# Designing a nanobody against an Apibacter adventoris protein

The target is a DUF4252 domain-containing protein from Apibacter adventoris: MNRKCLLLTLFLLGFIISGYSQDKLFDKFAHKNEVTSISVSKFLLKMIPDFDKQGIYISKVSDKIESAQMLYTSDKSLAKRMKKQTNKYATNKDYEAVFNRTHDTFSPSTFIKKDPDNKQYIDQTILFFDKGNHFFLIRIDGDNLTLEDVKNLLNK

The starting nanobody, numbered sequentially along its chain: QVQLQESGGGLVQPGGSLRLSCAASGRTVRIEAMSWFRQAPGKEREFVATALANNGLTFYADSVQGRFTVSRDNAKNTVYLQMNSLKPEDTAVYYCAIDASDSSGRQFIYWGQGTQVTVSS

Modelled complex:
């Protein structure tokens, strides 16, 4: 490997790393002892149809999902902080709120980021979901997801 | 690196029970979840059950709900699958999997070698 190839390689790696430094919300909470963090690849999503039983119906759109990350906690005070930080993060990063009357009582729990080059499609969905004393923050990275697909994530 | 060793498979009559074990050994990362998957001949590998690390919250495939119970022994880094009311369609190689993370938040999946479960008269 000559000097010019090495320098180009290092430059590209630095650029790629710089371009990936944007989802601090999940990283903030994933390290906490009270939080379980699970990342699910496209391959694994096809093997886990039973996420649907927790009230998130990923199987309806699994062919359009590239990856997902789930943070789970049973700690109510931590969950309240997670939801507050999610709303703040989504506002500061130009996500759009999607209200679900079945799940939303006082503030939105679902946020989408549209594909900047094709605004009929959604690149990412962030969901805050609770069931009893179980609290979930979920990020879904999609390809060609529509608003209808996002609504189907929340409906049986 | 983490190594997984499944045990407890075997031949059992319909309606019978088996208990699978999966012990994790080697240098530890933070374990996020311990799971069971299975693969029957000619079929794709499919999810069976998972236990989350923090509080033992569990998830089950529809086909095993109410018959199988996943549990963990955190002191031994071992996950169990209690399989009751076994049916011929439960015949498969059962795989243990661990979803783990490092200190930078990067996540990894480790797979065991599998243990055969055969349900036949």
């Amino acid at each position: 490997m000559n000097r010019k190839c090495l320098l180009l390689t290092l430059f590209l790696l630095g650029f790629i790393i710089s371009g990936y430094s944007q989802d601090k919300l999940f990283d903030k909470f994933a390290h906490k002892n009270e939080v379980t963090s699970i990342s699910v690849s496209k391959f694994l999503l096809k093997m886990i149809p039973d996420f649907d039983k927790q009230g998130i119906y990923i199987s309806k759109v699994s062919d359009k999902i590239e990856s997902a990350q789930m943070l789970y906690t049973s700690d109510k005070s931590l969950a309240k902080r997670m939801k507050k930080q999610t709303n703040k993060y989504a506002t500061n990063k130009d996500y759009e709120a999607v209200f679900n009357r079945t799940h939303d009582t006082f503030s939105p729990s679902t946020f989408i980021k549209k594909d900047p080059d094709n605004k009929q499609y959604i690149d990412q969905t962030i969901l805050f979901f609770d069931k009893g004393n179980h609290f979930f923050l979920i990020r879904i990275d999609g390809d060609n997801l529509t608003l209808e697909d996002v609504k189907n994530l929340l409906n049986k | 690196q983490v190594q997984l060793q499944e045990s407890g498979g075997g031949l059992v009559q319909p309606g019978g029970s088996l208990r699978l074990s999966c012990a994790a050994s080697g240098r530890t990362v933070r374990i996020e979840a311990m799971s069971w998957f299975r693969q029957a001949p000619g079929k794709e590998r499919e999810f069976v059950a998972t236990a989350l690390a923090n509080n033992g919250l569990t998830f089950y495939a529809d086909s095993v709900q109410g018959r199988f119970t996943v549990s963990r022994d955190n002191a031994k880094n071992t996950v169990y699958l209690q399989m009751n009311s076994l049916k011929p369609e439960d015949t498969a190689v059962y795989y243990c999997a661990i979803d783990a993370s490092d200190s930078s938040g990067r996540q990894f999946i480790y797979w065991g070698q599998g243990t055969q479960v055969t349900v036949s008269s």

All structures and binding effects here come from computation rather than measurement.

## 1. Positions 30 and 57

The first variant has serine in place of Arg30 in CDR1 and phenylalanine in place of Leu57 in CDR2. Arg30 hydrogen-bonds to the target backbone at Ala30, His31, Lys32 and Val35; Leu57 rests against target Tyr72, His134 and Phe136. The variant is a poorer predicted binder, with no reliable placement. Serine probably cannot span arginine's partners, and phenylalanine may crowd the aromatic patch.

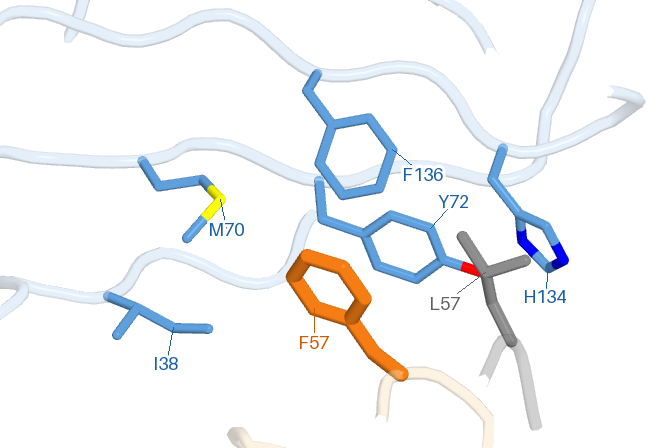
Phenylalanine in place of binder Leu57 near target Tyr72, His134 and Phe136, with old side chains gray, new ones orange and target residues blue. Here and below, any dashes link polar atoms that lie close in one sampled model; the text counts only contacts that most of the models share.

## 2. Positions 52 and 109

Histidine goes in place of Leu52, which contacts target Thr36, Ile38 and Tyr72, and tryptophan in place of CDR3's Ile109, which grazes target Leu44. The modelled interaction gets much weaker, and the binding position becomes uncertain. Histidine's polarity or tryptophan's bulk could be responsible.

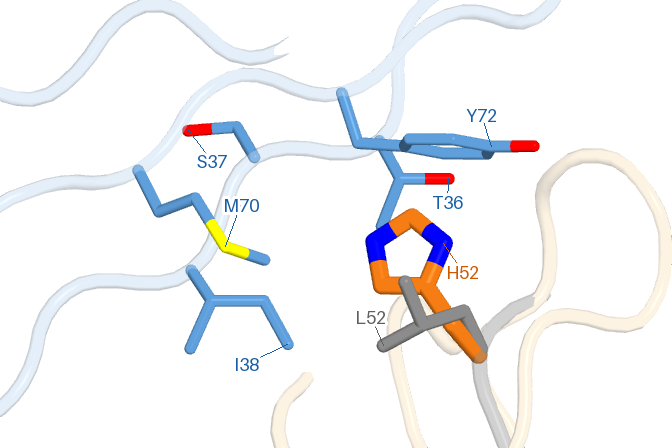
Histidine in place of binder Leu52, overlaid on the starting complex near target Thr36, Ile38 and Tyr72.

## 3. Positions 30 and 55

This variant carries glutamine in place of the backbone-binding Arg30 and histidine in place of Asn55, which touches and hydrogen-bonds to target Tyr72. It is a far poorer predicted binder, without a dependable pose. Glutamine offers fewer hydrogen-bond donors than arginine, and histidine's ring may fit badly beside the tyrosine.

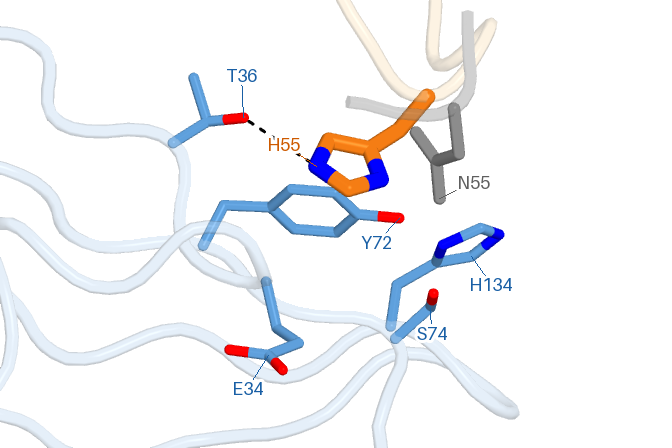
Histidine in place of binder Asn55 near target Tyr72 and Ser74.

## 4. Positions 32 and 54

The mutations are asparagine in place of Glu32, which bonds to the backbone of target Ser37, and serine in place of Asn54, which hydrogen-bonds along target Glu34, Val35 and Thr36. The modelled interaction weakens sharply, leaving the docking unclear. Both replacements are shorter and may fall short of their partners.

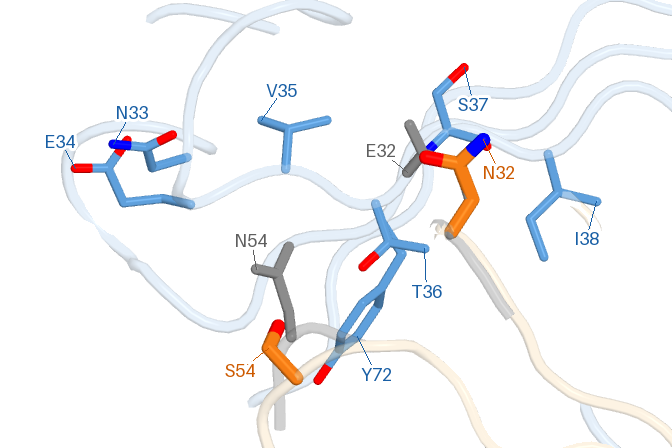
Asparagine and serine in place of binder Glu32 and Asn54, overlaid on the starting complex beside target Glu34 to Ser37.

## 5. Positions 103 and 107

CDR3 receives threonine in place of Ser103, which brushes target His31, and asparagine in place of Gln107, which hydrogen-bonds to target Ser37 and Ser39. The result is a much poorer predicted binder that cannot be placed with confidence. Pulling the amide back by one carbon plausibly breaks those bonds, though threonine may contribute.

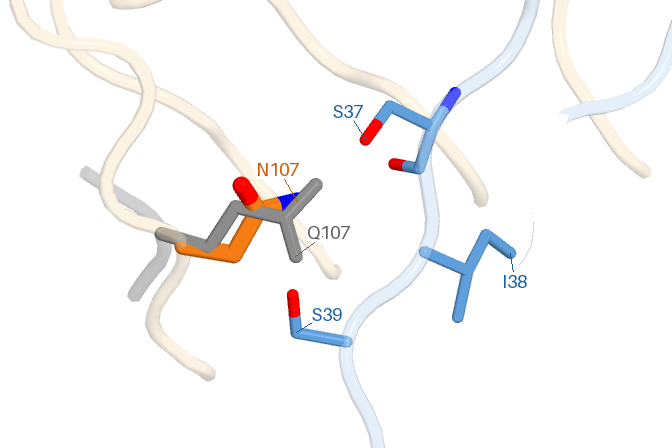
Asparagine in place of binder Gln107, overlaid on the starting complex near target Ser37 and Ser39.

## 6. Positions 32 and 55

Next come glutamine in place of Glu32, beside target Ser37, and aspartate in place of Asn55, beside target Tyr72. The modelled interaction gets stronger, and this variant becomes the working design.

Gln32 preserves the Ser37 contacts, while Asp55 keeps Tyr72 and adds a hydrogen bond to target Ser74. Binder Arg30 also reaches the backbone of target Asn33, and binder Asp99 meets target Ile38. Both mutations conserve shape, and a carboxylate suits two hydroxyl donors, but neither is tested alone.

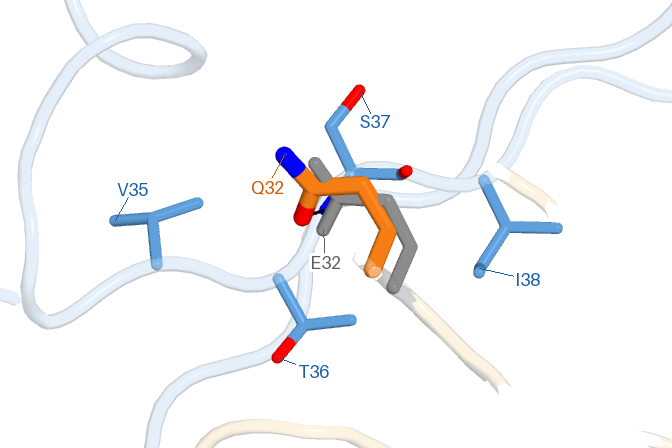
Glutamine in place of binder Glu32 beside target Thr36, Ser37 and Ile38.

## 7. Positions 107 and 108

Glutamate stands in place of Gln107, the partner of target Ser37 and Ser39, and proline in place of Phe108, which has no persistent target contact. This is a poorer predicted binder than the working design. Glu107 still bonds to both serines, but its backbone partner shifts from Ser37 to Ser39. Losing the amide donor may matter, or proline may distort CDR3.

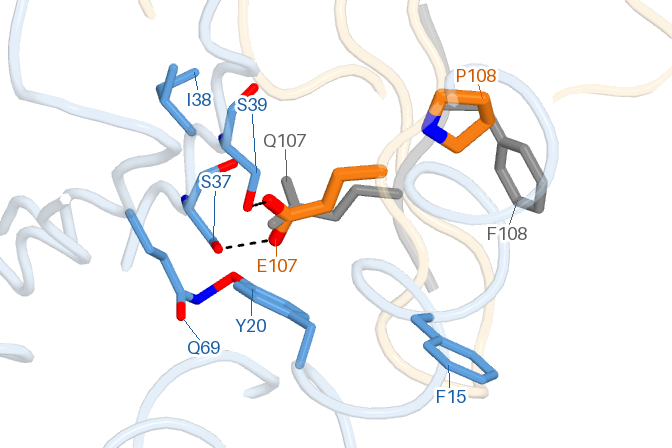
Glutamate and proline in place of binder Gln107 and Phe108, with target Tyr20, Ser37 and Ser39.

## 8. Positions 32 and 105

This variant has threonine in place of Gln32, which bonds to target Ser37, and serine in place of Gly105, which skims target His31. The modelled interaction gets far weaker, and no trustworthy pose emerges. Threonine may be too short, or CDR3 may need glycine's flexibility.

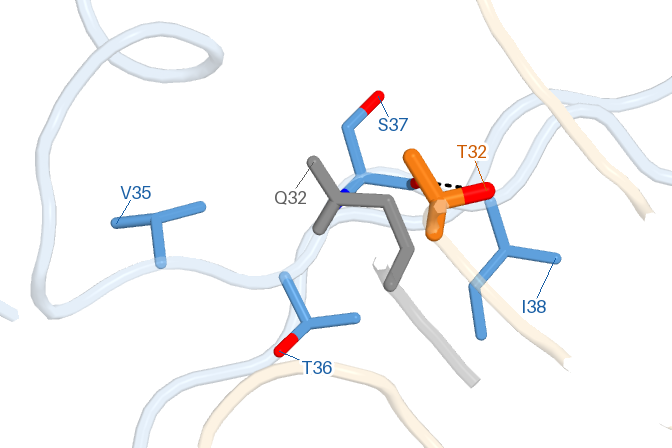
Threonine in place of binder Gln32 near target Thr36 and Ser37.

## 9. Positions 52 and 55

CDR2 takes threonine in place of Leu52 and glycine in place of Asp55. Both original residues touch target Tyr72, and the aspartate also bonds to target Ser74. A much poorer predicted binder results, its orientation unresolved. The pair probably strips away both nonpolar packing and hydrogen bonds around the tyrosine.

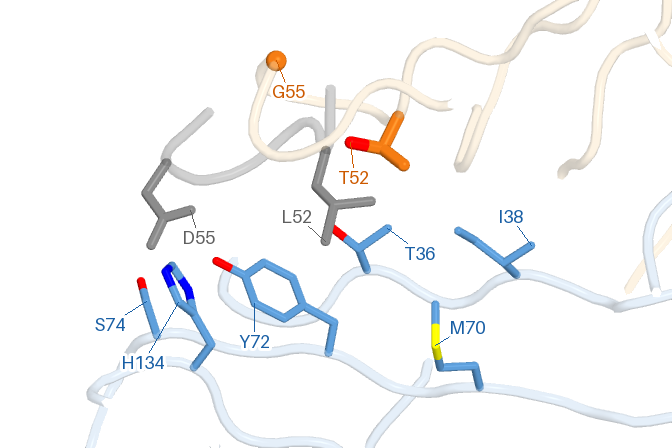
Threonine and glycine in place of binder Leu52 and Asp55 near target Ile38, Tyr72 and Ser74.

## 10. Positions 30 and 32

With tryptophan in place of Arg30 and glycine in place of Gln32, CDR1 changes two residues that bond to the target backbone between His31 and Ser37. The modelled interaction is greatly weakened, and the pose is doubtful. Neither replacement seems able to supply a long, flexible polar arm.

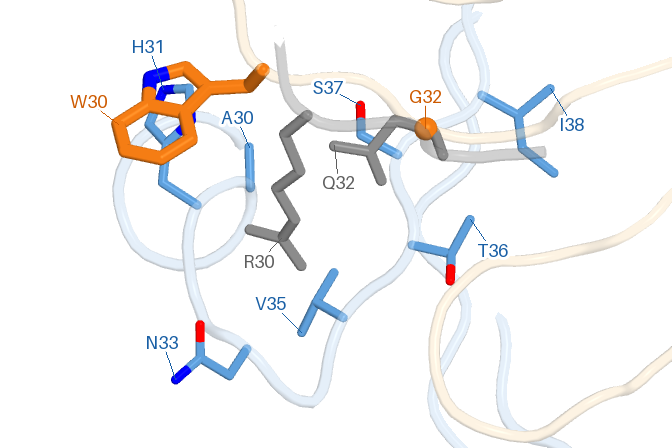
Tryptophan and glycine in place of binder Arg30 and Gln32 near target His31, Val35 and Ser37.

## 11. Positions 57 and 105

Here isoleucine sits in place of Leu57, on the target's aromatic patch, and glutamate in place of Gly105, near target His31. The variant is a far poorer predicted binder. Ile57 retains Tyr72 and His134 but loses Phe136, while Glu105 settles against His31; hydrogen bonds shift elsewhere too. Isoleucine's branching may fit less well, or losing glycine may strain the loop.

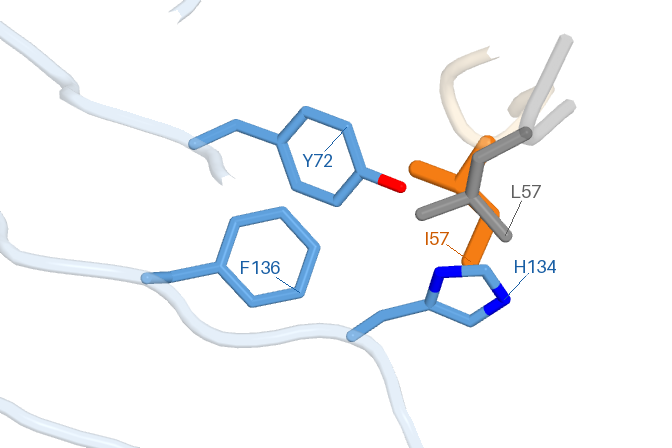
Isoleucine in place of binder Leu57 beside target Tyr72, His134 and Phe136.

## 12. Positions 99 and 104

CDR3 gets tryptophan in place of Asp99, which lies against target Ile38, and isoleucine in place of Ser104, which just reaches target His31. The modelled interaction strengthens, making this the new working design.

Trp99 contacts target Ser18, Ile38, Val40 and Ile48, whereas Ile104 only grazes target Tyr20. A large ring likely suits this mostly nonpolar surface better than a carboxylate, although the mutations are not separated. Elsewhere, binder Glu44 forms a salt bridge with target Lys46, and binder Arg45 and Phe59 meet target Phe11 and Pro49, respectively. A few contacts disappear, including binder Leu52's with Ile38.

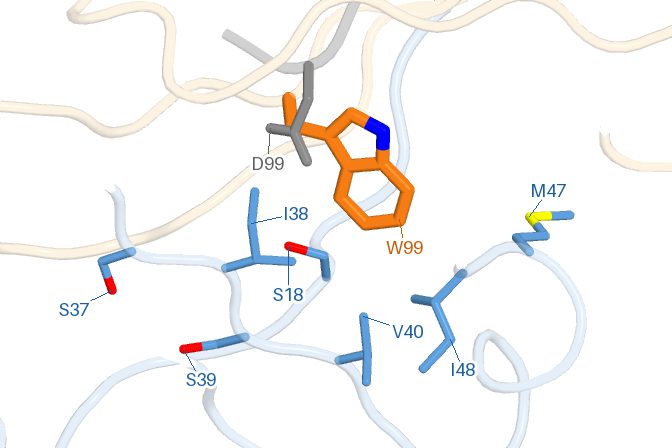
Tryptophan in place of binder Asp99 among target Ser18, Ile38, Val40 and Ile48.

## 13. Positions 55 and 110

The mutations are isoleucine in place of Asp55, which bonds to target Tyr72 and Ser74, and phenylalanine in place of Tyr110, which leans on target Phe15. The modelled interaction gets much weaker. Neither new residue holds a lasting contact. Isoleucine's side chain cannot accept hydrogen bonds, a plausible cause.

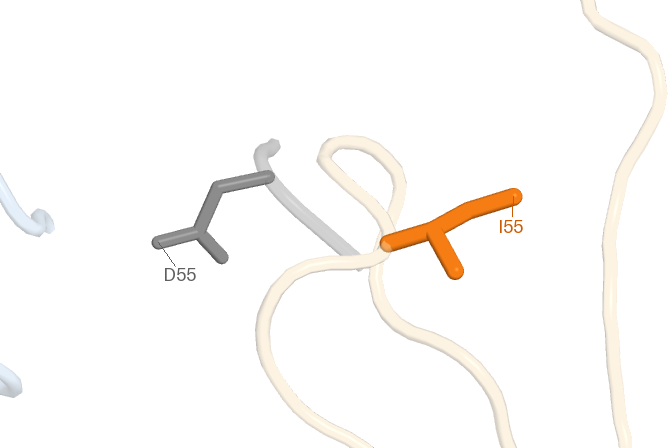
Isoleucine in place of binder Asp55, with the earlier binder superposed on the variant.

## 14. Positions 33 and 59

Glycine goes in place of Ala33, which lightly touches target Ile38, and leucine in place of Phe59, which contacts target Pro49, Phe51 and Phe136. This yields a poorer predicted binder. Gly33 has no stable contact, Leu59 keeps only Phe51, and the salt bridge to target Lys46 disappears. The smaller residues probably leave nonpolar surface uncovered.

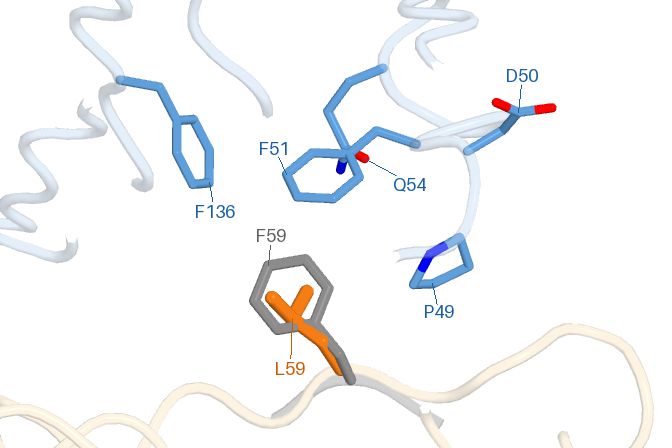
Leucine in place of binder Phe59 near target Pro49, Phe51 and Phe136.

## 15. Positions 109 and 110

This variant has leucine in place of Ile109 and phenylalanine in place of Tyr110. Ile109 pairs its backbone with target Ile16 and touches target Ser18 and Leu44; Tyr110 contacts target Phe15. The modelled interaction is essentially unchanged, so the working design stays.

Leu109 merely brushes Leu44, Phe110 lacks a consistent partner, and neighboring contacts with target Ser18 and Tyr20 lapse. The contacts do not explain the tolerance. Since phenylalanine at 110 is accepted here, the loss in variant 13 more likely comes from position 55.

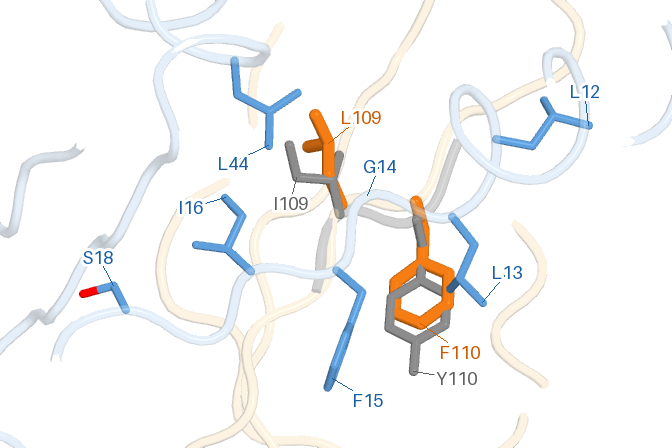
Leucine and phenylalanine in place of binder Ile109 and Tyr110 near target Phe15, Ile16 and Leu44.

## What the predictions favor

The best design is variant 12, carrying Gln32, Asp55, Trp99 and Ile104. It is a far better predicted binder than the starting nanobody, with a confidently modelled interface.

Its sequence is: QVQLQESGGGLVQPGGSLRLSCAASGRTVRIQAMSWFRQAPGKEREFVATALANDGLTFYADSVQGRFTVSRDNAKNTVYLQMNSLKPEDTAVYYCAIWASDSIGRQFIYWGQGTQVTVSS

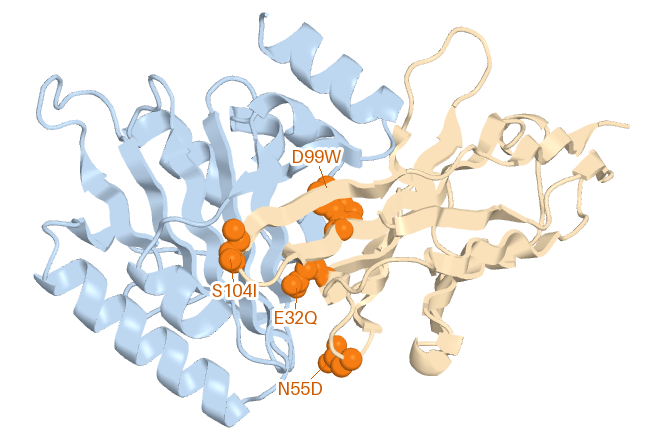
The final complex, with the target pale blue, the binder pale orange and mutated side chains as orange spheres.

Because mutations come in pairs, individual preferences remain inferences. Along target His31 to Ser39, the predictions favor polar side chains with enough reach: binder Arg30, Gln32, Asn54 and Gln107. Binder Asp55 supplies a compact acceptor for target Tyr72 and Ser74.

Nonpolar packing complements these bonds. The models favor binder Leu52 and Leu57 around target Tyr72, binder Phe59 against target Pro49, Phe51 and Phe136, and binder Trp99 over target Ile38, Val40 and Ile48. Binder positions 109 and 110 appear to tolerate conservative changes.

The predictions argue against shortening the polar side chains, removing the acceptor at 55, reshaping the leucines, shrinking Phe59 or, less certainly, replacing Gly105.